# A minibinder against COX assembly mitochondrial protein

Let us begin with a phenylalanine. It sat on a helix of our target, the COX assembly mitochondrial protein from Archelosauria, and the side chains of a 70-residue minibinder gathered around its ring.

The target sequence: MERPASAAGEPKLRHVEKDVLIPKMMREKARELCSDKVQDFTKCCQETGFLMVIKCQQENAALKECLTAYYSDPAFYEECKMEYLKQREEYRKTGIPAKRKQQKLPTSM

The starting binder: SSPSESLVAALHRRVIDLGKEALRKTRSPAIKKITTKFLSQGATIAEVMEPKDAIVNLRSLIAILEALIQ

Computed backbone of the complex, before any changes:
Amino acid sequence: MERPASAAGEPKLRHVEKDVLIPKMMREKARELCSDKVQDFTKCCQETGFLMVIKCQQENAALKECLTAYYSDPAFYEECKMEYLKQREEYRKTGIPAKRKQQKLPTSM
Amino acid sequence: SSPSESLVAALHRRVIDLGKEALRKTRSPAIKKITTKFLSQGATIAEVMEPKDAIVNLRSLIAILEALIQ
Repeated sequence: MERPASAAGEPKLRHVEKDVLIPKMMREKARELCSDKVQDFTKCCQETGFLMVIKCQQENAALKECLTAYYSDPAFYEECKMEYLKQREEYRKTGIPAKRKQQKLPTSM
Repeated sequence: SSPSESLVAALHRRVIDLGKEALRKTRSPAIKKITTKFLSQGATIAEVMEPKDAIVNLRSLIAILEALIQ
């Protein structure tokens, strides 16, 4: 009866939240944090066209290194999880889905 | 989600499938190395490019990989 609550302050995550939604937020945030390398890679692919596999290897490697550093960082995961939980709590209180608060970048070109 | 995003995911799955087939079929270290570079670049394109750009580039990779597996 006097069992300590098993939810001692850590919100429970659903399977879809842990495996889909938080990783999606991580990808979105990492793209912003690596935006200079995203631009370098994208511009190289656009300028070289069909030859991008040969000519853009350095830009590809630099971008993957940047993204991978964030994806493998436990502190970054916790930051994204905290942000997701904040948005979930806001929705629970207001009934309004979180807007895409990140500014939509204009389509390049 | 948009039809363009769904198409990007489908094209990227095709790139992955073709790359795995090429790696399975070849005994050439040179072909394994180049196929790995195609797969790496395809993943980056699918992850970071706007859908309209990703579609164009993933289709190019598919064409190259199909020729490679010949």

That ring was the target's Phe41. The binder laid its second helix across it, while its third helix met the target's Phe50 and Met52. Every structure here was modelled, and every verdict on binding was predicted from those models rather than measured. We will compare each mutant with the running best, which changed only when a replacement improved on it.

## The second helix and the outlying first

The predicted effect of Val48→Ala, judged against the starting design, was an improvement in binding. On the second helix, valine had touched the target's Arg31, Val38, Phe41 and Leu63, of which alanine kept only Leu63. Elsewhere, the binder's Glu47 reached target Arg27 and its Asp53 met target Thr42 and Gln46, although its Ile45 let go of target Met52. Perhaps the smaller side chain let the binder settle differently. Ala48 was carried forward.

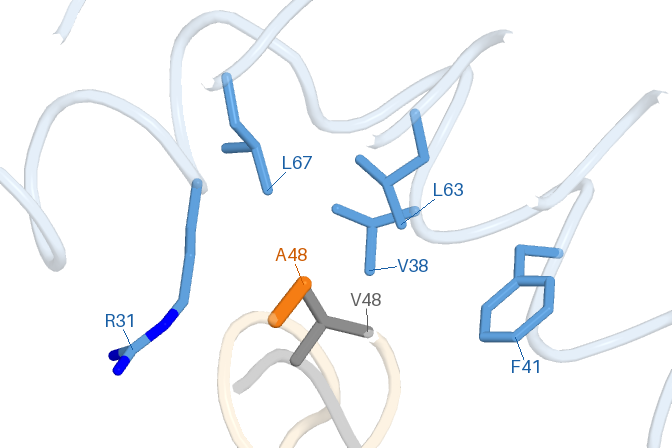
Val48→Ala near target Arg31, Val38, Phe41 and Leu63, with the old side chain gray, the new one orange and target residues blue. These views use one predicted model apiece and draw its polar contacts as dashes; the text goes by what most predictions agree on, which may be fewer bonds.

With Gln41→Trp, on the same helix, the binder was expected to bind worse. Glutamine had hydrogen-bonded to the backbone of target Met52. Tryptophan spread more widely, reaching target Cys45, Cys56 and Gln57, but that bond disappeared, as did those from the binder's Ser40 and Thr44 to target Asn60. The added packing apparently could not repay the polar losses.

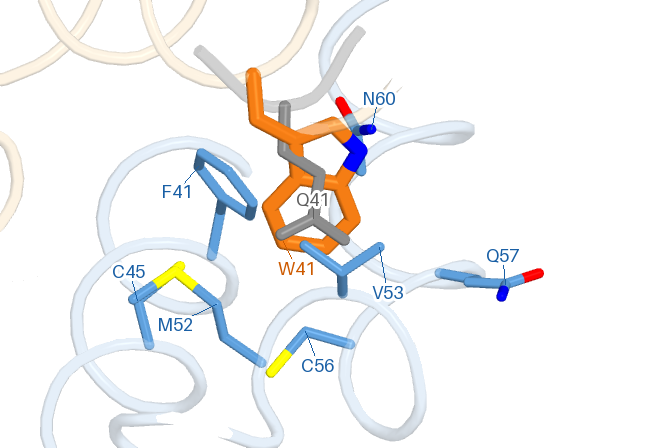
Gln41→Trp among target Phe41, Cys45, Met52, Val53, Cys56, Gln57 and Asn60.

For Glu5→Gln, the computation gave weaker binding. This first-helix glutamate had lain near the target's Glu28, so you might have expected removing its charge to relieve repulsion. Glutamine made no lasting contact, and the contacts left the decline unexplained.

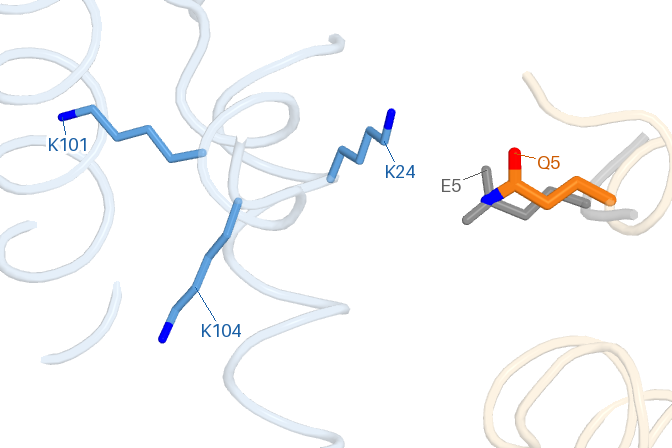
Glu5→Gln with target Lys24, Lys101 and Lys104.

## The loop and the start of the third helix

For the Met49→Arg mutant, predicted affinity declined sharply. From the binder's loop, methionine had rested against target Phe41, Thr42 and Cys45. With arginine, the binder could not be placed reliably, plausibly because this largely nonpolar patch offered a charge little compensation for leaving water.

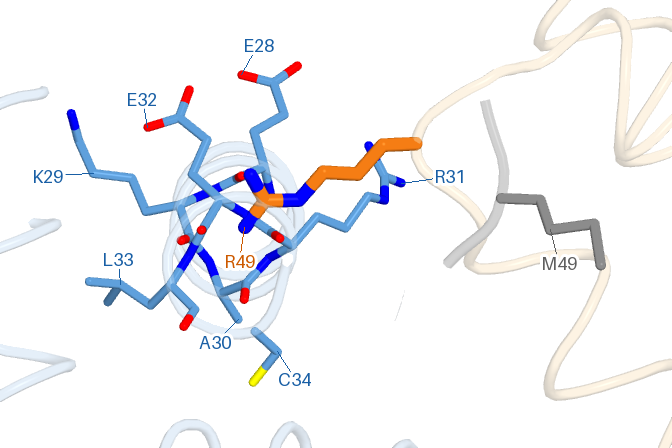
Met49→Arg, laid onto the earlier design's pose, with target residues Glu28 through Cys34.

The modelled effect of Asn57→Trp was a large reduction in binding. On the third helix, asparagine had only grazed target Cys45 and Met52. The mutant yielded no trustworthy arrangement of the complex, so we can only suspect that the indole ring needed more room than it had.

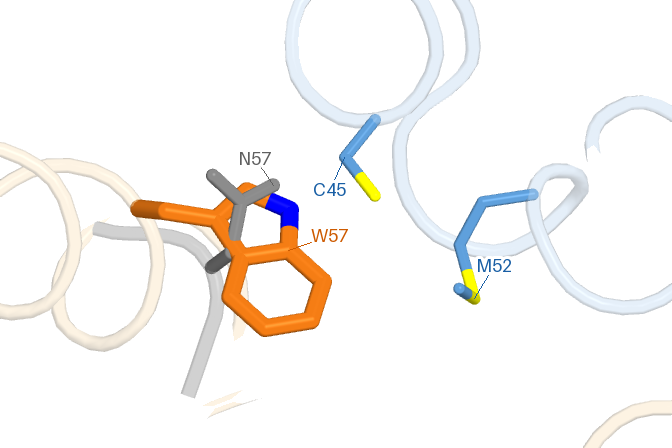
Asn57→Trp beside target Cys45 and Met52.

## The last turns of the second helix

Once Ala48→Trp was made, the binder was predicted to hold the target less well. Alanine had touched only target Leu63, whereas tryptophan also reached Arg27, Arg31, Leu67 and Tyr71. The binder's Glu47 gained a salt bridge to target Arg27 but lost its hydrogen bond to Tyr71, and the binder's Leu61 left target Met52. The ring may have shifted the binder on the surface.

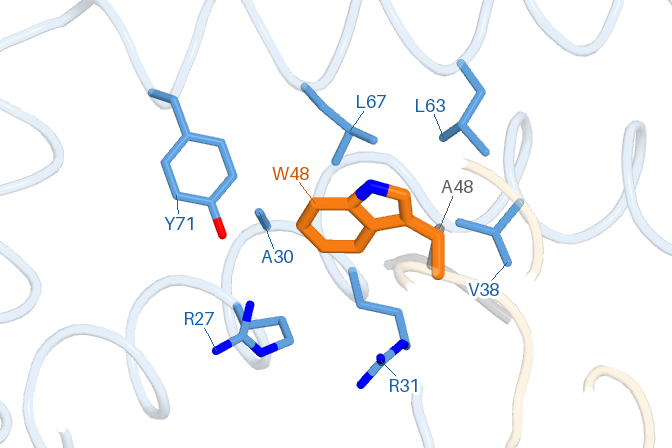
Ala48→Trp among target Arg27, Arg31, Leu63, Leu67 and Tyr71.

The calculation for Ile45→Met returned much tighter binding. In the running best, isoleucine had touched target Phe41 alone, while methionine spanned Phe41 and Met52. Its flexible, unbranched chain probably fitted better between these hydrophobic residues, even though the binder's Leu61 lost its own contact with Met52. Met45 joined Ala48 in the running best.

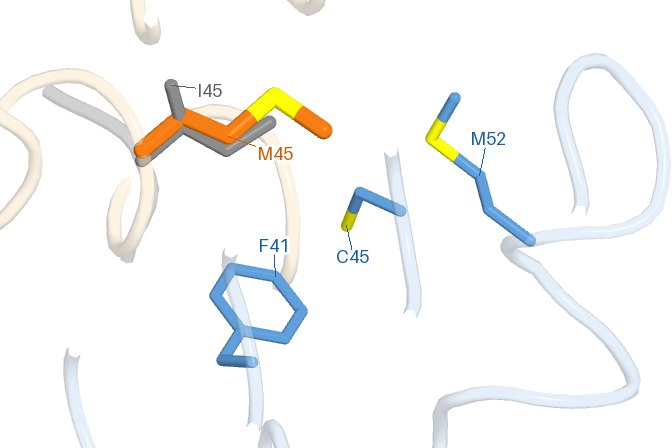
Ile45→Met with target Phe41, Cys45 and Met52.

For Ala48→Leu, computed affinity fell steeply. Alanine had fitted into a well-defined complex, but leucine left the binder's placement uncertain. This again suggested a preference for a small residue, though size alone could not explain why leucine fared worse than tryptophan had.

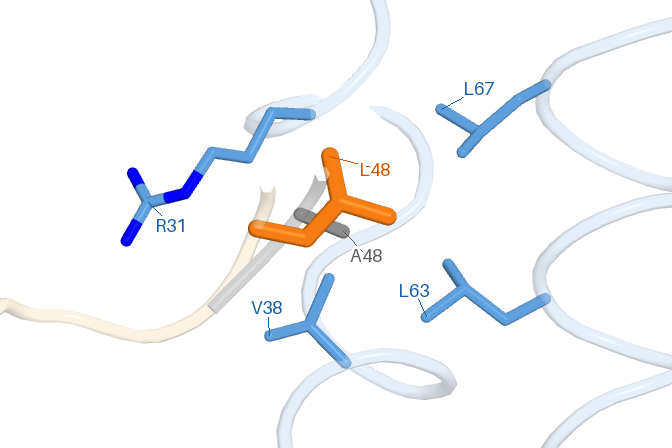
Ala48→Leu near target Arg31, Val38, Leu63 and Leu67.

## The third helix and the target's loop

Judged against the running best, Ser60→Lys improved predicted binding. Serine had scarcely reached target Met52. Lysine lay along Gly49, Phe50 and Met52 and hydrogen-bonded to the backbone of target Cys45, so both its hydrocarbon stem and its amino tip seemed useful. The binder's Leu61 regained target Met52, while its Asp53 lost the bond to target Gln46. Lys60 was kept.

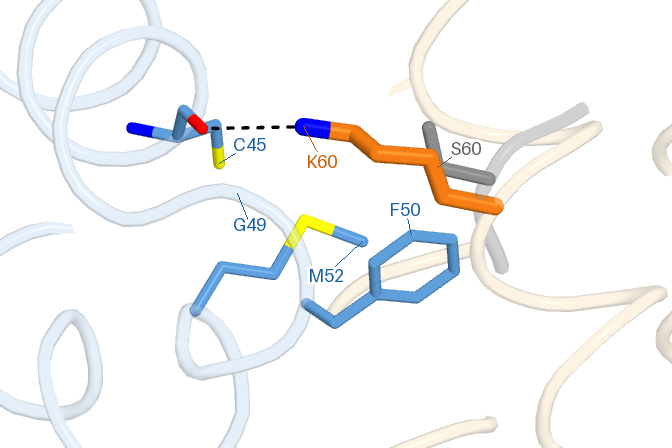
Ser60→Lys beside target Cys45, Gly49, Phe50 and Met52.

With Asn57→Phe, the binder was expected to bind far worse. Where asparagine had made only glancing contact, the ring pressed against target Cys45, Gly49 and Met52. Notice what happened to the binder's Lys60: it lost its hydrogen bond and its contacts with Gly49 and Met52. The two probably competed for space, but tryptophan had fared badly here before the lysine arrived, suggesting a broader intolerance of bulk.

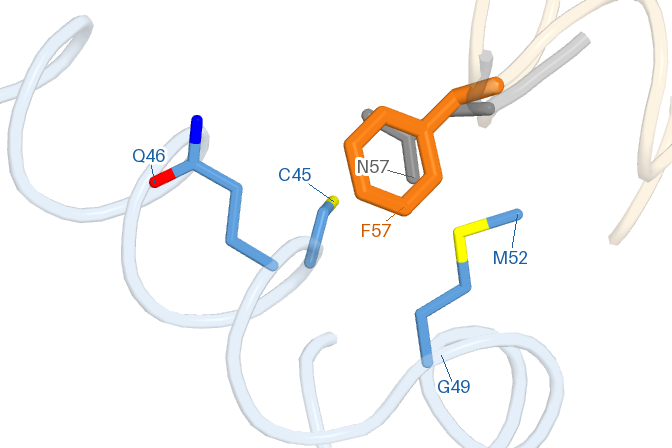
Asn57→Phe with target Cys45, Gln46, Gly49 and Met52.

Weaker binding was computed for Lys60→Phe. Phenylalanine covered the same target residues, Gly49, Phe50 and Met52, but could not donate a hydrogen bond to the Cys45 backbone. That loss was a likely cause, although other packing around target Met52 and Val53 also rearranged.

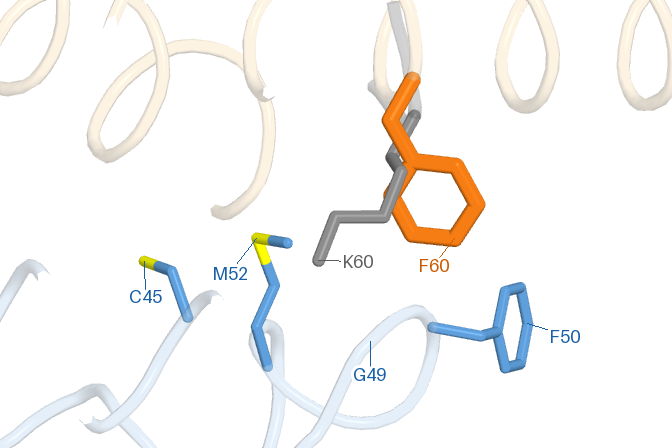
Lys60→Phe beside target Cys45, Gly49, Phe50 and Met52.

## Along the two contact helices

For the Ile34→Thr mutant, predicted affinity held steady. Early in the second helix, isoleucine had leaned on target Val53, and the smaller, more polar threonine gave up that contact. The binder's Lys60 gained a hydrogen bond to the backbone of target Gly49, so either the changes balanced or neither mattered much. Ile34 stayed.

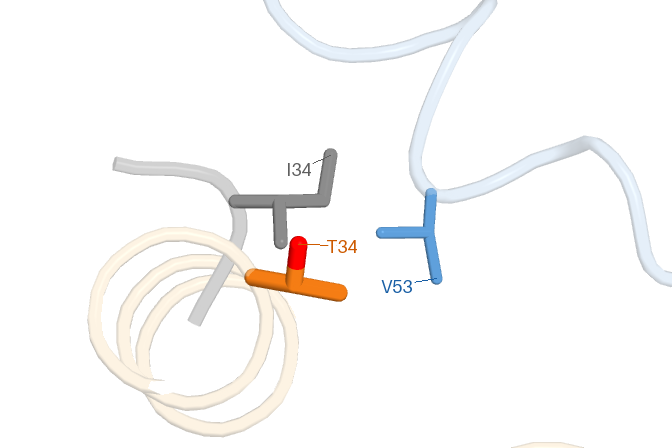
Ile34→Thr near target Val53.

The effect of Thr44→Gln on modelled binding was neutral. From the second helix, glutamine preserved threonine's packing against target Phe41 and Leu63 and its hydrogen bond to Asn60, and also touched Lys64. Either polar side chain seemed able to do the job, and threonine remained.

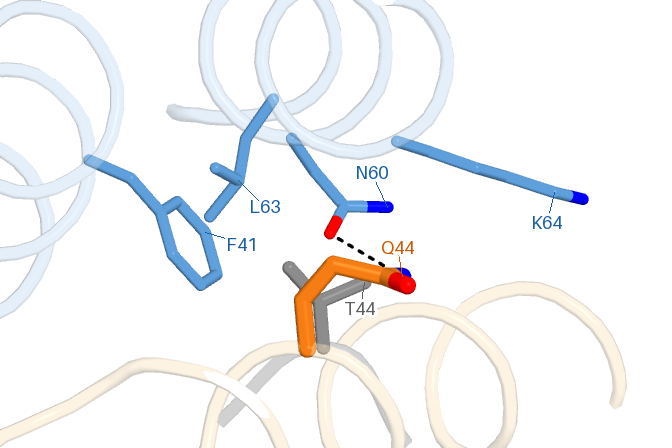
Thr44→Gln among target Phe41, Asn60, Leu63 and Lys64.

Given Ala63→Leu, the binder was predicted to bind about equally well. Leucine turned a faint third-helix contact with target Phe50 into fuller packing. Perhaps that added little because the binder's Ile64 already lay against the ring. Alanine was retained.

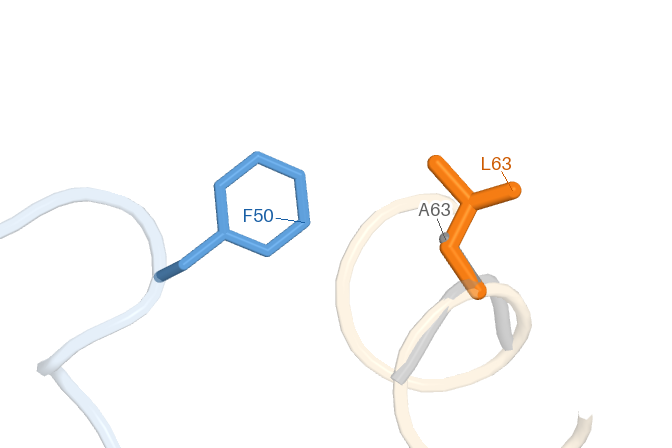
Ala63→Leu beside target Phe50.

For Thr36→Tyr, the computation showed essentially unaltered binding. Although the position was on the second helix, neither side chain kept in touch with the target, which probably explained the indifference. The running best stood.

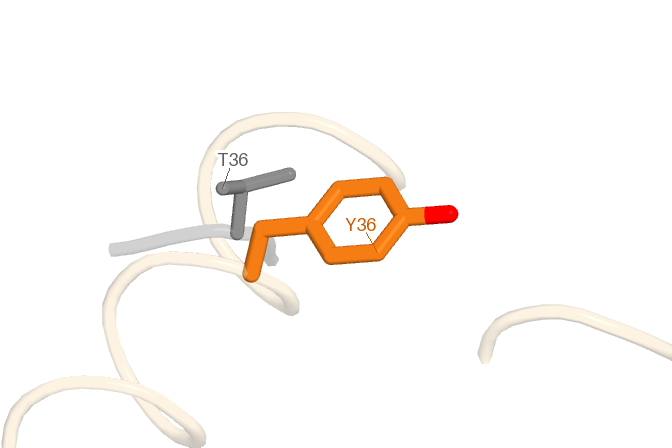
Thr36→Tyr, with no target residue close enough to be drawn.

For Phe38→Glu, expected affinity stayed about level. Glutamate still met target Val53 from the second helix, as phenylalanine had, while the binder's Ile34 and Gln41 drew away from it. Packing on that valine again appeared dispensable, but the replacement was not adopted.

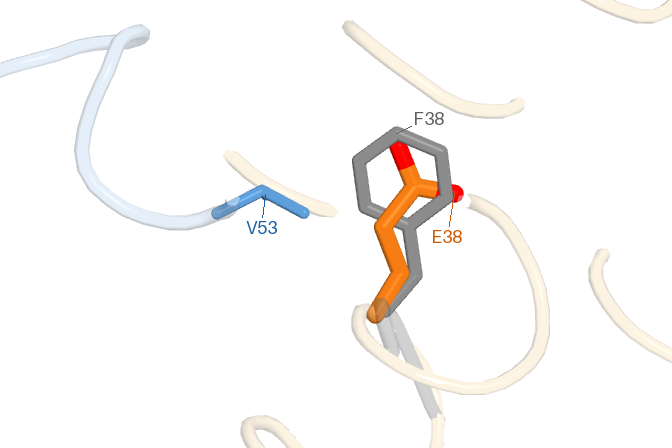
Phe38→Glu near target Val53.

## Opposite the target's Arg31 and Phe41

Ala48→Trp, tried now alongside Met45 and Lys60, reduced predicted binding. Alanine by this point rested on target Arg31, whereas tryptophan lay against Arg27, Leu67 and Tyr71 and bonded to Arg31 through its backbone. The binder's Ser40 gained a hydrogen bond to target Lys64, but its Glu47 lost both bonding and packing with Tyr71. Both tryptophan mutants at this position broke that bond, making it a plausible part of the cost.

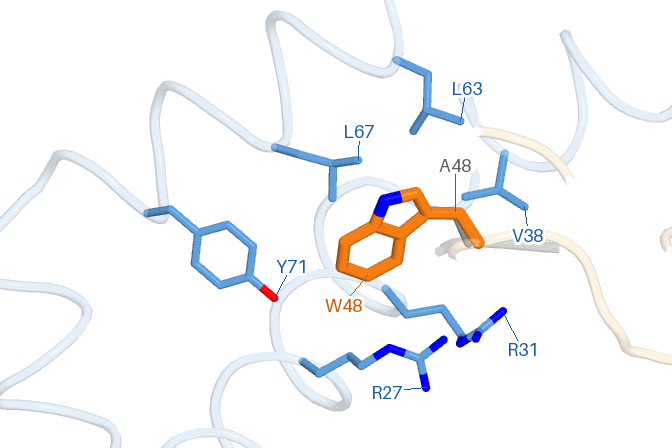
Ala48→Trp with target Arg27, Arg31, Val38, Leu63, Leu67 and Tyr71.

With Met45→Phe, the binder was predicted to bind worse. The ring kept methionine's contacts with target Phe41 and Met52 and added Cys45. However, the binder's Lys60 lost its bond to the Cys45 backbone and its contact with target Gly49. A rigid ring may have crowded a space to which methionine could adapt.

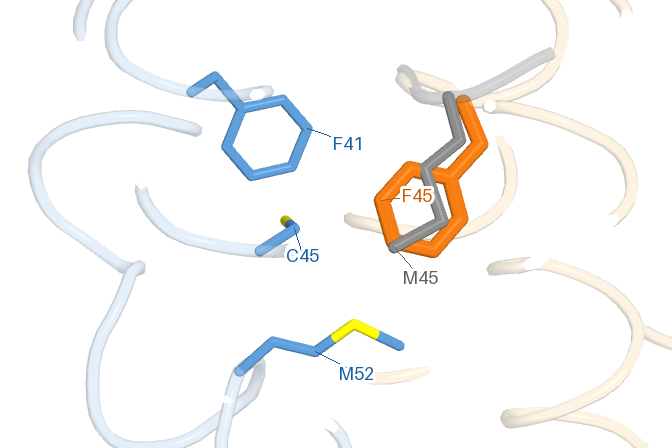
Met45→Phe with target Phe41, Cys45 and Met52.

## The interface as a whole

The best design overall carried Val48→Ala, Ile45→Met and Ser60→Lys. It was predicted to bind far better than the start, with a confidently modelled interface.

Its sequence: SSPSESLVAALHRRVIDLGKEALRKTRSPAIKKITTKFLSQGATMAEAMEPKDAIVNLRKLIAILEALIQ

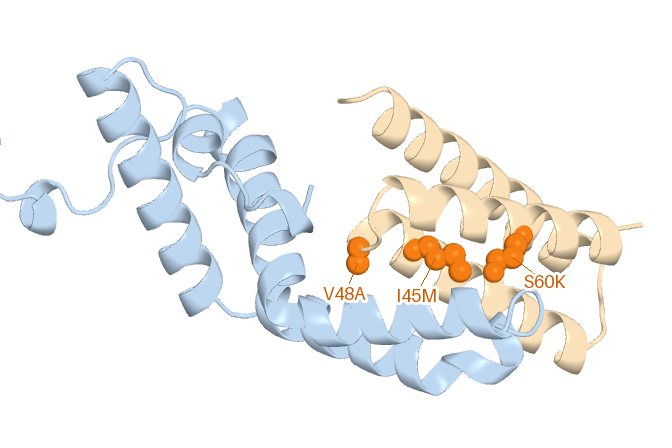
The final complex, with the target pale blue, the binder pale orange and the side chains that differ from the start as orange spheres.

So what did this target want? The predictions favored flexible hydrophobic side chains around its Phe41, with a methionine at binder position 45 reaching to target Met52 and another at 49 reaching to target Thr42 and Cys45. They favored hydrogen-bonding partners nearby: glutamine at binder position 41 for the target's Met52 backbone, threonine or glutamine at 44 for its Asn60, and lysine at 60 for its Cys45 backbone and neighboring loop.

They also favored modest side chains at binder positions 48 and 57, alanine and asparagine respectively, while positions 34, 36, 38 and 63 tolerated the replacements tried. The choices to avoid were arginine at 49, bulk at 48 or 57, aromatic rings at 41, 45 or 60 and, for unclear reasons, glutamine at 5. Across these models, a larger ring that touched more of the target repeatedly ranked below a side chain that left its neighbors' hydrogen bonds intact.